# Design review: a minibinder against a DUF4160 protein

The site on this target, a DUF4160 domain-containing protein from Bacteroidota, poses a problem of mixed chemistry. Nonpolar side chains, acidic groups and polar backbone atoms lie close together across helix, strand and loop. A binder has to cover that surface while paying for the water it displaces from both partners.

Target sequence: MPKIFEYLGILIFFYSNEHEPIHVHAKKGEFESRAAFYIANGVISEIKVTEVKGSKPIIGNDLKDFELFLENYADKIVEKWINYFVYHRNVEFEKITKRLK

The starting design is a helical minibinder of 79 residues, for which the model finds no reliable position on the target.

Starting sequence: MNLSKKFMNYAKSAAEIIAEGFVKELGITDEKEALKAFKKYIYRMAKKSGELEPSEEDAQELLSEFKKYFEEYLKEANQ

Structure prediction before any mutation:
Amino acid sequence: MPKIFEYLGILIFFYSNEHEPIHVHAKKGEFESRAAFYIANGVISEIKVTEVKGSKPIIGNDLKDFELFLENYADKIVEKWINYFVYHRNVEFEKITKRLK
Amino acid sequence: MNLSKKFMNYAKSAAEIIAEGFVKELGITDEKEALKAFKKYIYRMAKKSGELEPSEEDAQELLSEFKKYFEEYLKEANQ
């Protein structure tokens, strides 16, 4: 499964597109969470973070960092997702080294 | 209809997100190209999910939903 981003030690990657239209997985150390993207009021602004069965979820400050990353990069994630799953293109891995606000 | 209710709900949600991504992120404005790509994606996902092949009614419903969103996002982009 391709890695698409890394932010503050949180690795973001595509895993599968079954069950939900667009989702990513995030790993930091032993912790793993999933984020699914939903349309709300005509925009991709509702993002649900859920646990992955058999893994400890990302929590605390790491969760806050992950959620902020998702809000800032939602459009880029959708672009990479479409290129990968709809067009069968390779996607570039990007490391984000600056703390987002 | 051949597609499950669960898959139809998934596909309609995907239609909205993909339509927005086509217009806003990829700059695809050709509706014929967009419909073709979306249809191809939905057929692949139905097969991958163990669904029956979409009926003509299933395909028309999903393509109509996608077209609605695609045209709405194109109008917004032209404002």

All structures and outcomes here are predictions from a structural model, plausible but unverified by measurement. Each trial makes a change to the running best, the highest-ranked design up to that point, and is judged against it.

1. The E20Y change seems to help predicted binding greatly. With glutamate at this position in its first helix, the binder has no dependable placement. With tyrosine, the side chain lies against target I39, G42, I44 and V78 and forms a hydrogen bond to target D75. A glutamate would bring negative charge to a largely nonpolar patch beside an aspartate, whereas tyrosine offers a ring to the patch and a hydroxyl to the acid. That match probably explains the gain. E20Y is carried forward.

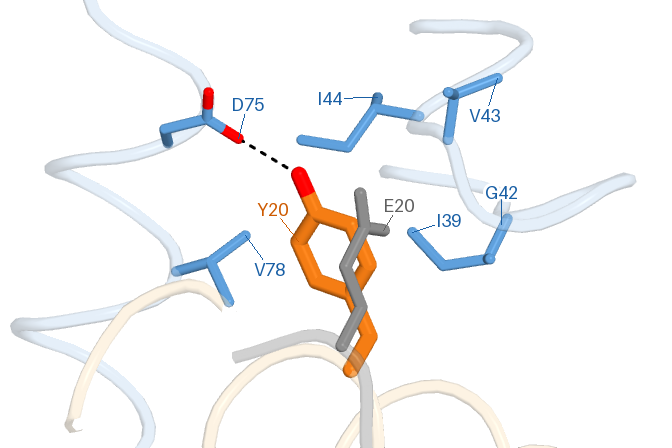
E20Y, with the old side chain in gray, the new one in orange, and target I39, G42, V43, I44, D75 and V78 in blue. Throughout, dashed lines are the polar contacts of just the one model drawn; a bond that most other predictions lack is treated as absent in the text.

2. Applied to the running best, E33D is predicted to be roughly binding-neutral. The position lies in the binder's second helix, and neither glutamate nor aspartate keeps up any contact with the target. Shortening such a side chain while retaining its charge presumably gives the interface little to respond to. The running best keeps E33.

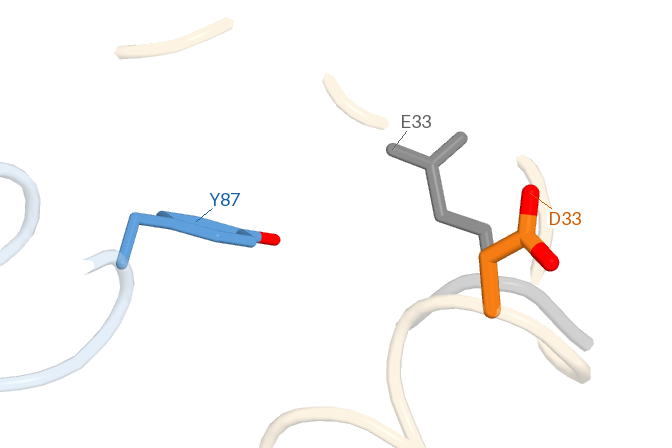
E33D, shown with target Y87.

3. It would seem that L26A leaves predicted affinity for the target far lower. Binder L26, in the first helix, rests against target I82 and Y87, while alanine makes no lasting contact. Further along the helix, binder S13 also parts from target P21. A methyl group is probably too short to span the distance that leucine covers, leaving nonpolar target surface without a partner. L26 stays.

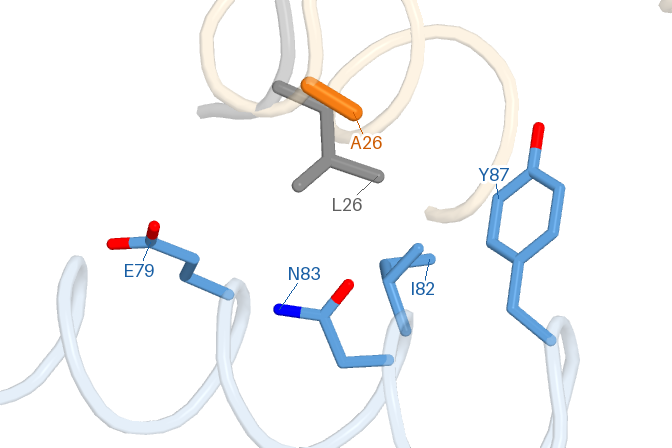
L26A, shown with target E79, I82, N83 and Y87.

4. The calculations indicate that I17F favors complex formation with the target. Isoleucine at this first-helix position touches target I22 and I39. Phenylalanine keeps both and also reaches target V78, W81 and I82, so the larger ring appears to bridge nonpolar residues of the target's strands and helix. Elsewhere, binder L26 meets target E79 and binder M45 meets target E18, while binder S13 leaves target P21 and binder Y41 loses its hydrogen bond to target N17. I17F is carried forward.

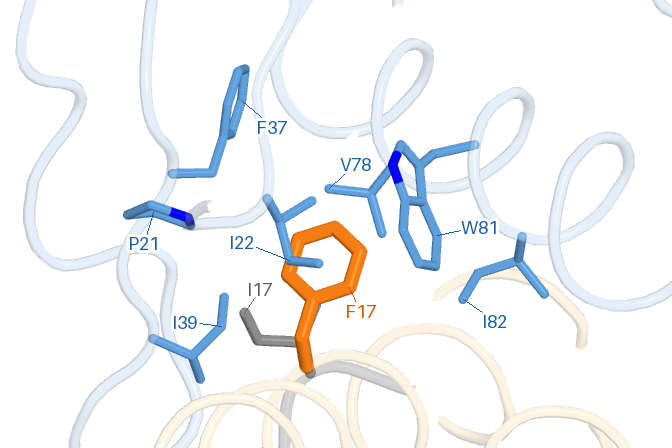
I17F, shown with target I22, I39, V78, W81 and I82 among the surrounding residues.

5. Computed binding strength for the I18F variant seems far lower than for the running best. Binder I18, in the first helix, fits against target W81, I82 and V86. With phenylalanine there, the model can no longer place the binder reliably, so there are no new contacts to compare. One reasonable inference is that a rigid ring does not fit the space that isoleucine occupies. I18 stays.

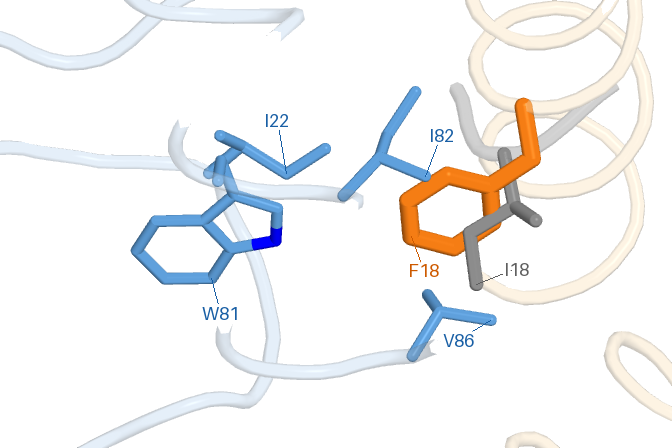
I18F, shown with target I22, W81, I82 and V86.

6. Consider E25L, which improves modelled binding by a wide margin. Binder E25, in the first helix, lies against target D75, V78 and E79, which puts its negative charge close to both acids. Leucine touches the same residues without that charge, so relief of repulsion is the likely benefit, along with a better partner for the valine. Binder Y10 and S13 now meet target P21, and binder F17 trades target W81 and I82 for target F37. Binder I18 also gives up target I82. E25L is carried forward.

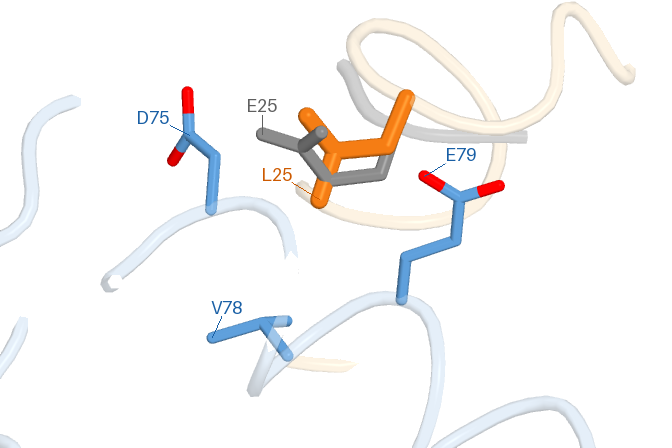
E25L, shown with target D75, V78 and E79.

7. The I28F change seems to hurt predicted binding badly. This binder loop position touches target Y87 with either side chain, so its own contact does not explain the result. The losses lie elsewhere: binder F22 separates from target V86, binder L26 from target I82, and binder A37 from target Y87. The bulkier ring may hold its neighbors away from the target. I28 stays.

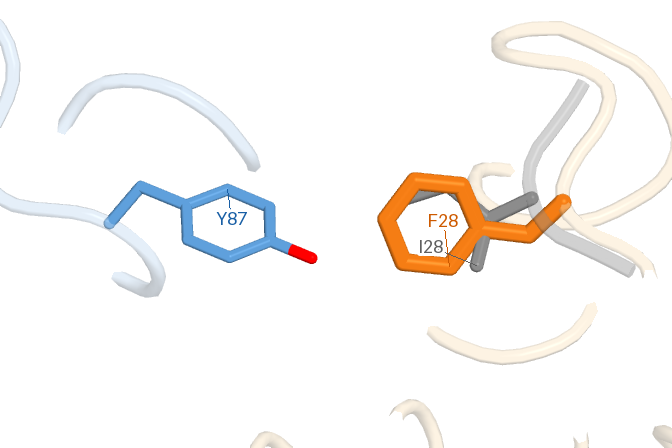
I28F, shown with target Y87.

8. Applied to the running best, Y20F disfavors binding in the model. The ring still lies against target I39, G42 and I44 and now touches target V78, but both the contact and the hydrogen bond with target D75 disappear. Because phenylalanine is tyrosine without its hydroxyl, the comparison is fairly direct evidence that this group contributes, probably through its bond to the aspartate. Y20 stays.

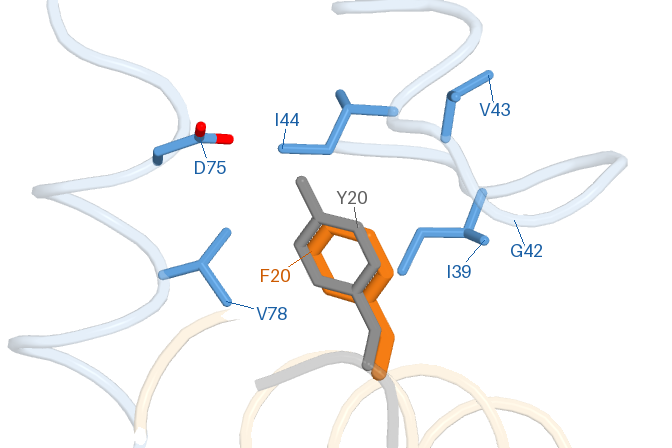
Y20F, shown with target I39, G42, V43, I44, D75 and V78.

9. It would seem that I18W leaves computed affinity much lower. Isoleucine touches target W81 and V86, whereas tryptophan touches target I82 and V86. Binder S13 loses target P21, binder F17 loses target Y38, and binder K24 loses its hydrogen bond to the backbone of target G42. New contacts, including a hydrogen bond from binder Y10 to the backbone of target E18, do not compensate. As with phenylalanine here, a large ring probably disturbs the seating of the helix. I18 stays.

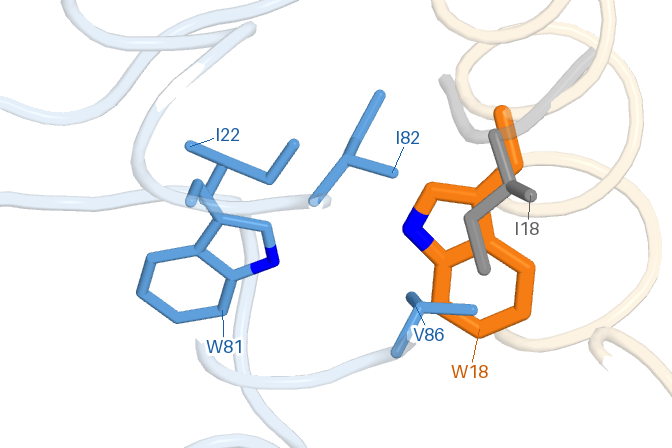
I18W, shown with target I22, W81, I82 and V86.

10. The calculations indicate that F17Y strongly disfavors complex formation. Binder F17 sits among target I22, F37, Y38, I39 and V78. Of these, tyrosine keeps only I22 and I39, and it picks up target P21 as binder Y10 and S13 lose that residue. A buried hydroxyl needs a hydrogen-bond partner, and this pocket may offer neither a partner nor the room. The group that seems useful at binder position 20 thus seems costly here. F17 stays.

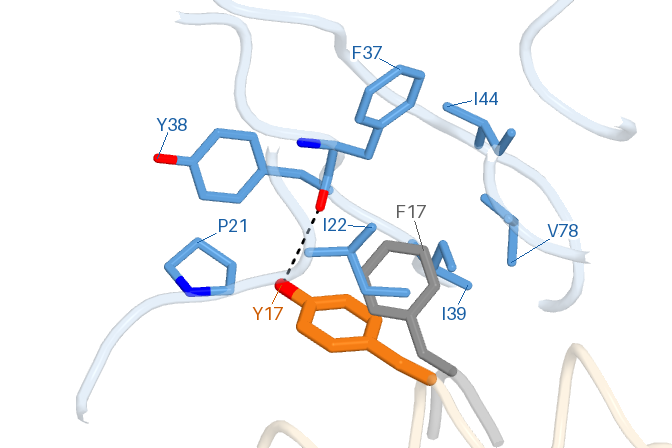
F17Y, shown with target P21, I22, F37, Y38, I39, I44 and V78.

11. Predicted binding strength for the Y20S variant is far below that of the running best. Serine touches target G42 and hydrogen-bonds to its backbone, but gives up tyrosine's contacts with target I39, I44 and D75. Binder Y73 gains a bond to the same glycine, while binder Y10 and S13 leave target P21. A hydroxyl alone is apparently no substitute for one carried on a ring that covers the isoleucines and reaches the aspartate. Y20 stays.

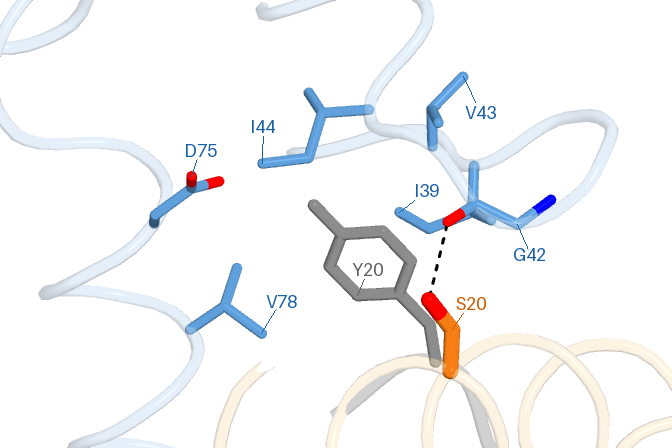
Y20S, shown with target I39, G42, V43, I44, D75 and V78.

12. Consider K24M, which sharply worsens modelled binding. Binder K24, in the first helix, hydrogen-bonds to the backbone of target G42. Methionine has a similar reach but no side-chain donor, and it finds no stable contact. Binder F17 also loses target V78, binder Y20 loses target I44, and binder A37 loses target Y87. The penalty may reflect this wider loosening as well as the missing bond. K24 stays.

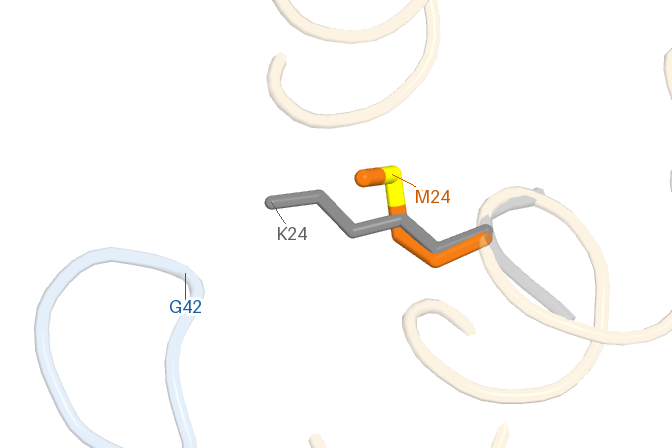
K24M, shown with target G42.

13. The F17R change seems to hurt greatly in the model. Arginine retains target I22 and I39 but loses target F37, Y38 and V78. Binder Y10 and S13 also come away from the target loop around P21, although binder I18 and Y20 add nonpolar contacts. Arginine's carbon chain can lie along hydrophobic residues, but its charged tip is expensive to remove from water, which probably makes it a poor occupant of this pocket. F17 stays.

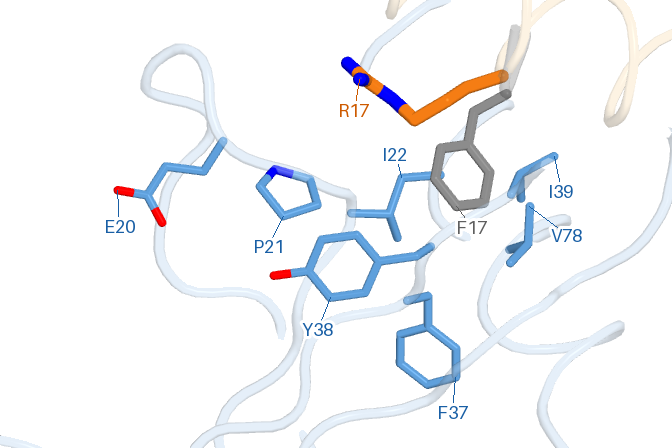
F17R, shown with target E20, P21, I22, F37, Y38, I39 and V78.

14. Applied to the running best, L26T is expected to disfavor binding strongly. Leucine sits against target E79 and I82, which threonine only grazes. Binder I18 gains target I82, but binder F17 loses target V78 and binder A37 loses target Y87. Threonine is both shorter and more polar than leucine, and since alanine also fares poorly, lack of reach is the likeliest shared cause. L26 stays.

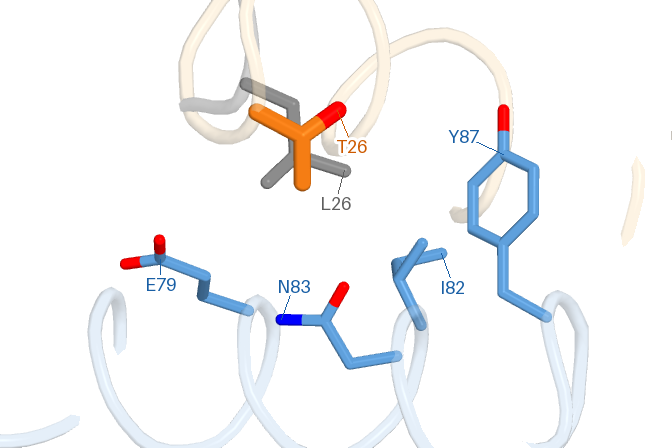
L26T, shown with target E79, I82, N83 and Y87.

15. It would seem that Y73L leaves predicted affinity about where it was. Binder Y73, in the third helix, rests on target G42, and leucine only brushes it. Binder E16 gains hydrogen bonds to the backbone of target N41 and G42, while binder K24 loses its bond to that glycine. These shifts may offset one another, which suggests that the lysine's bond is not indispensable in itself. The running best keeps Y73.

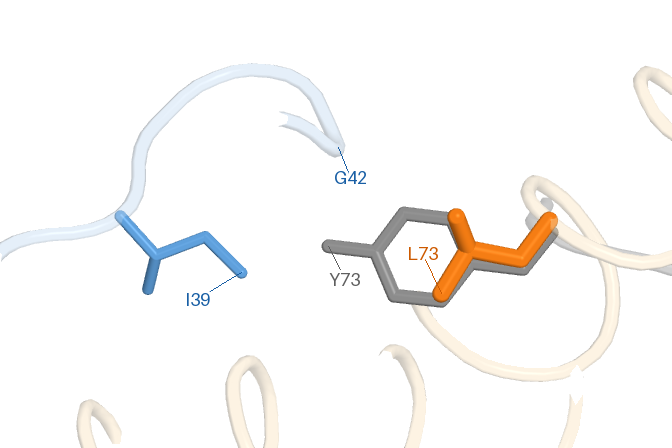
Y73L, shown with target I39 and G42.

16. The calculations indicate that Y20K weighs heavily against complex formation. Like serine, lysine touches target G42 and bonds to its backbone while losing target I39, I44 and D75. The binder also shifts on the target, with losses that include binder S13 on target P21 and binder F17 on target F37. A positive charge might look suited to the nearby aspartate, but no salt bridge appears, and a flexible chain probably cannot replace the ring's broad face. Y20 stays.

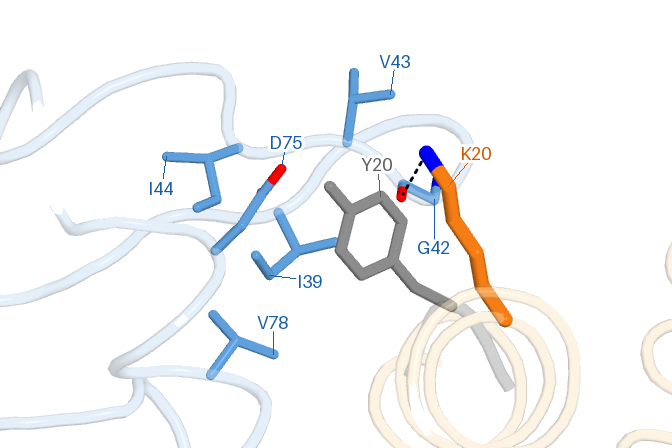
Y20K, shown with target I39, G42, V43, I44, D75 and V78.

17. Modelled binding strength for the F17M variant seems lower than for the running best. Methionine reaches the same target residues as phenylalanine: I22, F37, Y38, I39 and V78. Binder Y10 and S13 lose target P21, while binder F7 and S49 engage target H19. Remaining nonpolar may be why methionine costs less than tyrosine or arginine. Its own contacts do not explain the deficit, though a flexible chain may fill the pocket less snugly than a ring. F17 stays.

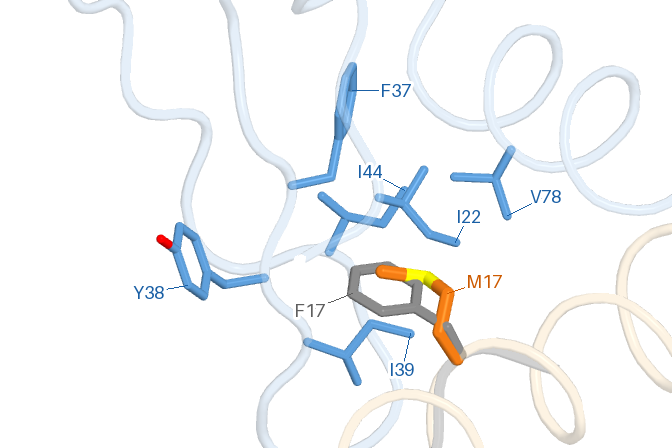
F17M, shown with target I22, F37, Y38, I39, I44 and V78.

18. Consider I18E, which makes predicted binding much worse. Glutamate keeps isoleucine's contact with target V86 but loses target W81, and binder S13 parts from target P21. The likely cost is that of placing a carboxylate against nonpolar side chains. Taken with the aromatic variants, this suggests that the position is sensitive to both shape and polarity. I18 stays.

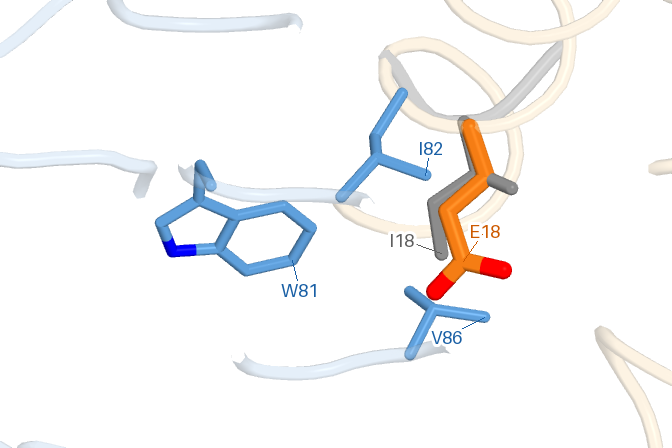
I18E, shown with target W81, I82 and V86.

19. The Y73F change seems to do next to nothing to predicted binding. Phenylalanine rests on target G42 as tyrosine does. Binder E16 gains hydrogen bonds to the backbone of target N41 and G42, and binder Y20 loses target I44. Since leucine is also tolerated, neither the hydroxyl nor the ring appears essential at this position. The running best keeps Y73.

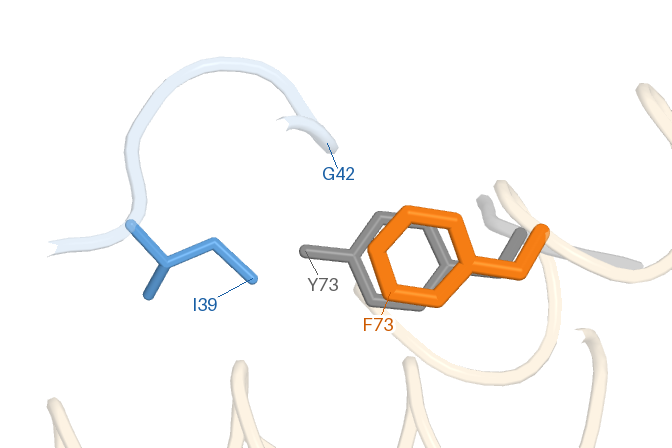
Y73F, shown with target I39 and G42.

The best design overall is I17F+E20Y+E25L. It ranks far above the starting design, and its interface is predicted with confidence.

Final sequence: MNLSKKFMNYAKSAAEFIAYGFVKLLGITDEKEALKAFKKYIYRMAKKSGELEPSEEDAQELLSEFKKYFEEYLKEANQ

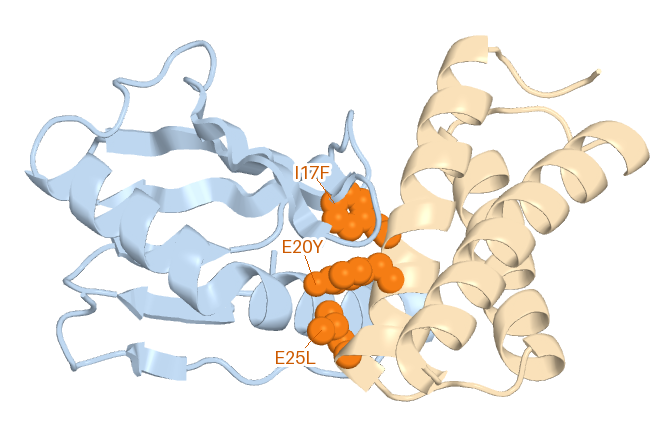
The final complex, with the target in pale blue, the binder in pale orange, and the side chains that differ from the start as orange spheres.

The predictions favor a binder whose first helix carries most of the interface. At binder position 17 they favor phenylalanine, for the pocket formed by target I22, F37, Y38, I39 and V78. At binder position 20 they favor tyrosine, whose ring covers target I39 and I44 while its hydroxyl bonds to target D75. Binder position 25 does better with leucine than with an acid facing target D75 and E79. Among the residues tried, isoleucine best suits binder position 18, against target W81 and V86, and leucine supplies the reach from binder position 26 to target I82. Lysine is preferred to methionine at binder position 24, beside the backbone of target G42.

Binder F22, A37, Y41 and R44 add contacts along the target stretch from W81 to H88, although no trial changes them. Binder positions 33 and 73 tolerate the substitutions tried. The predictions argue against aromatic bulk at binder positions 18 and 28, polar or charged groups at 17, acids at 18, 20 and 25, loss of the ring or hydroxyl at 20, and shorter side chains at 26. They favor nonpolar side chains sized to each patch, with polar groups placed where the target offers a partner.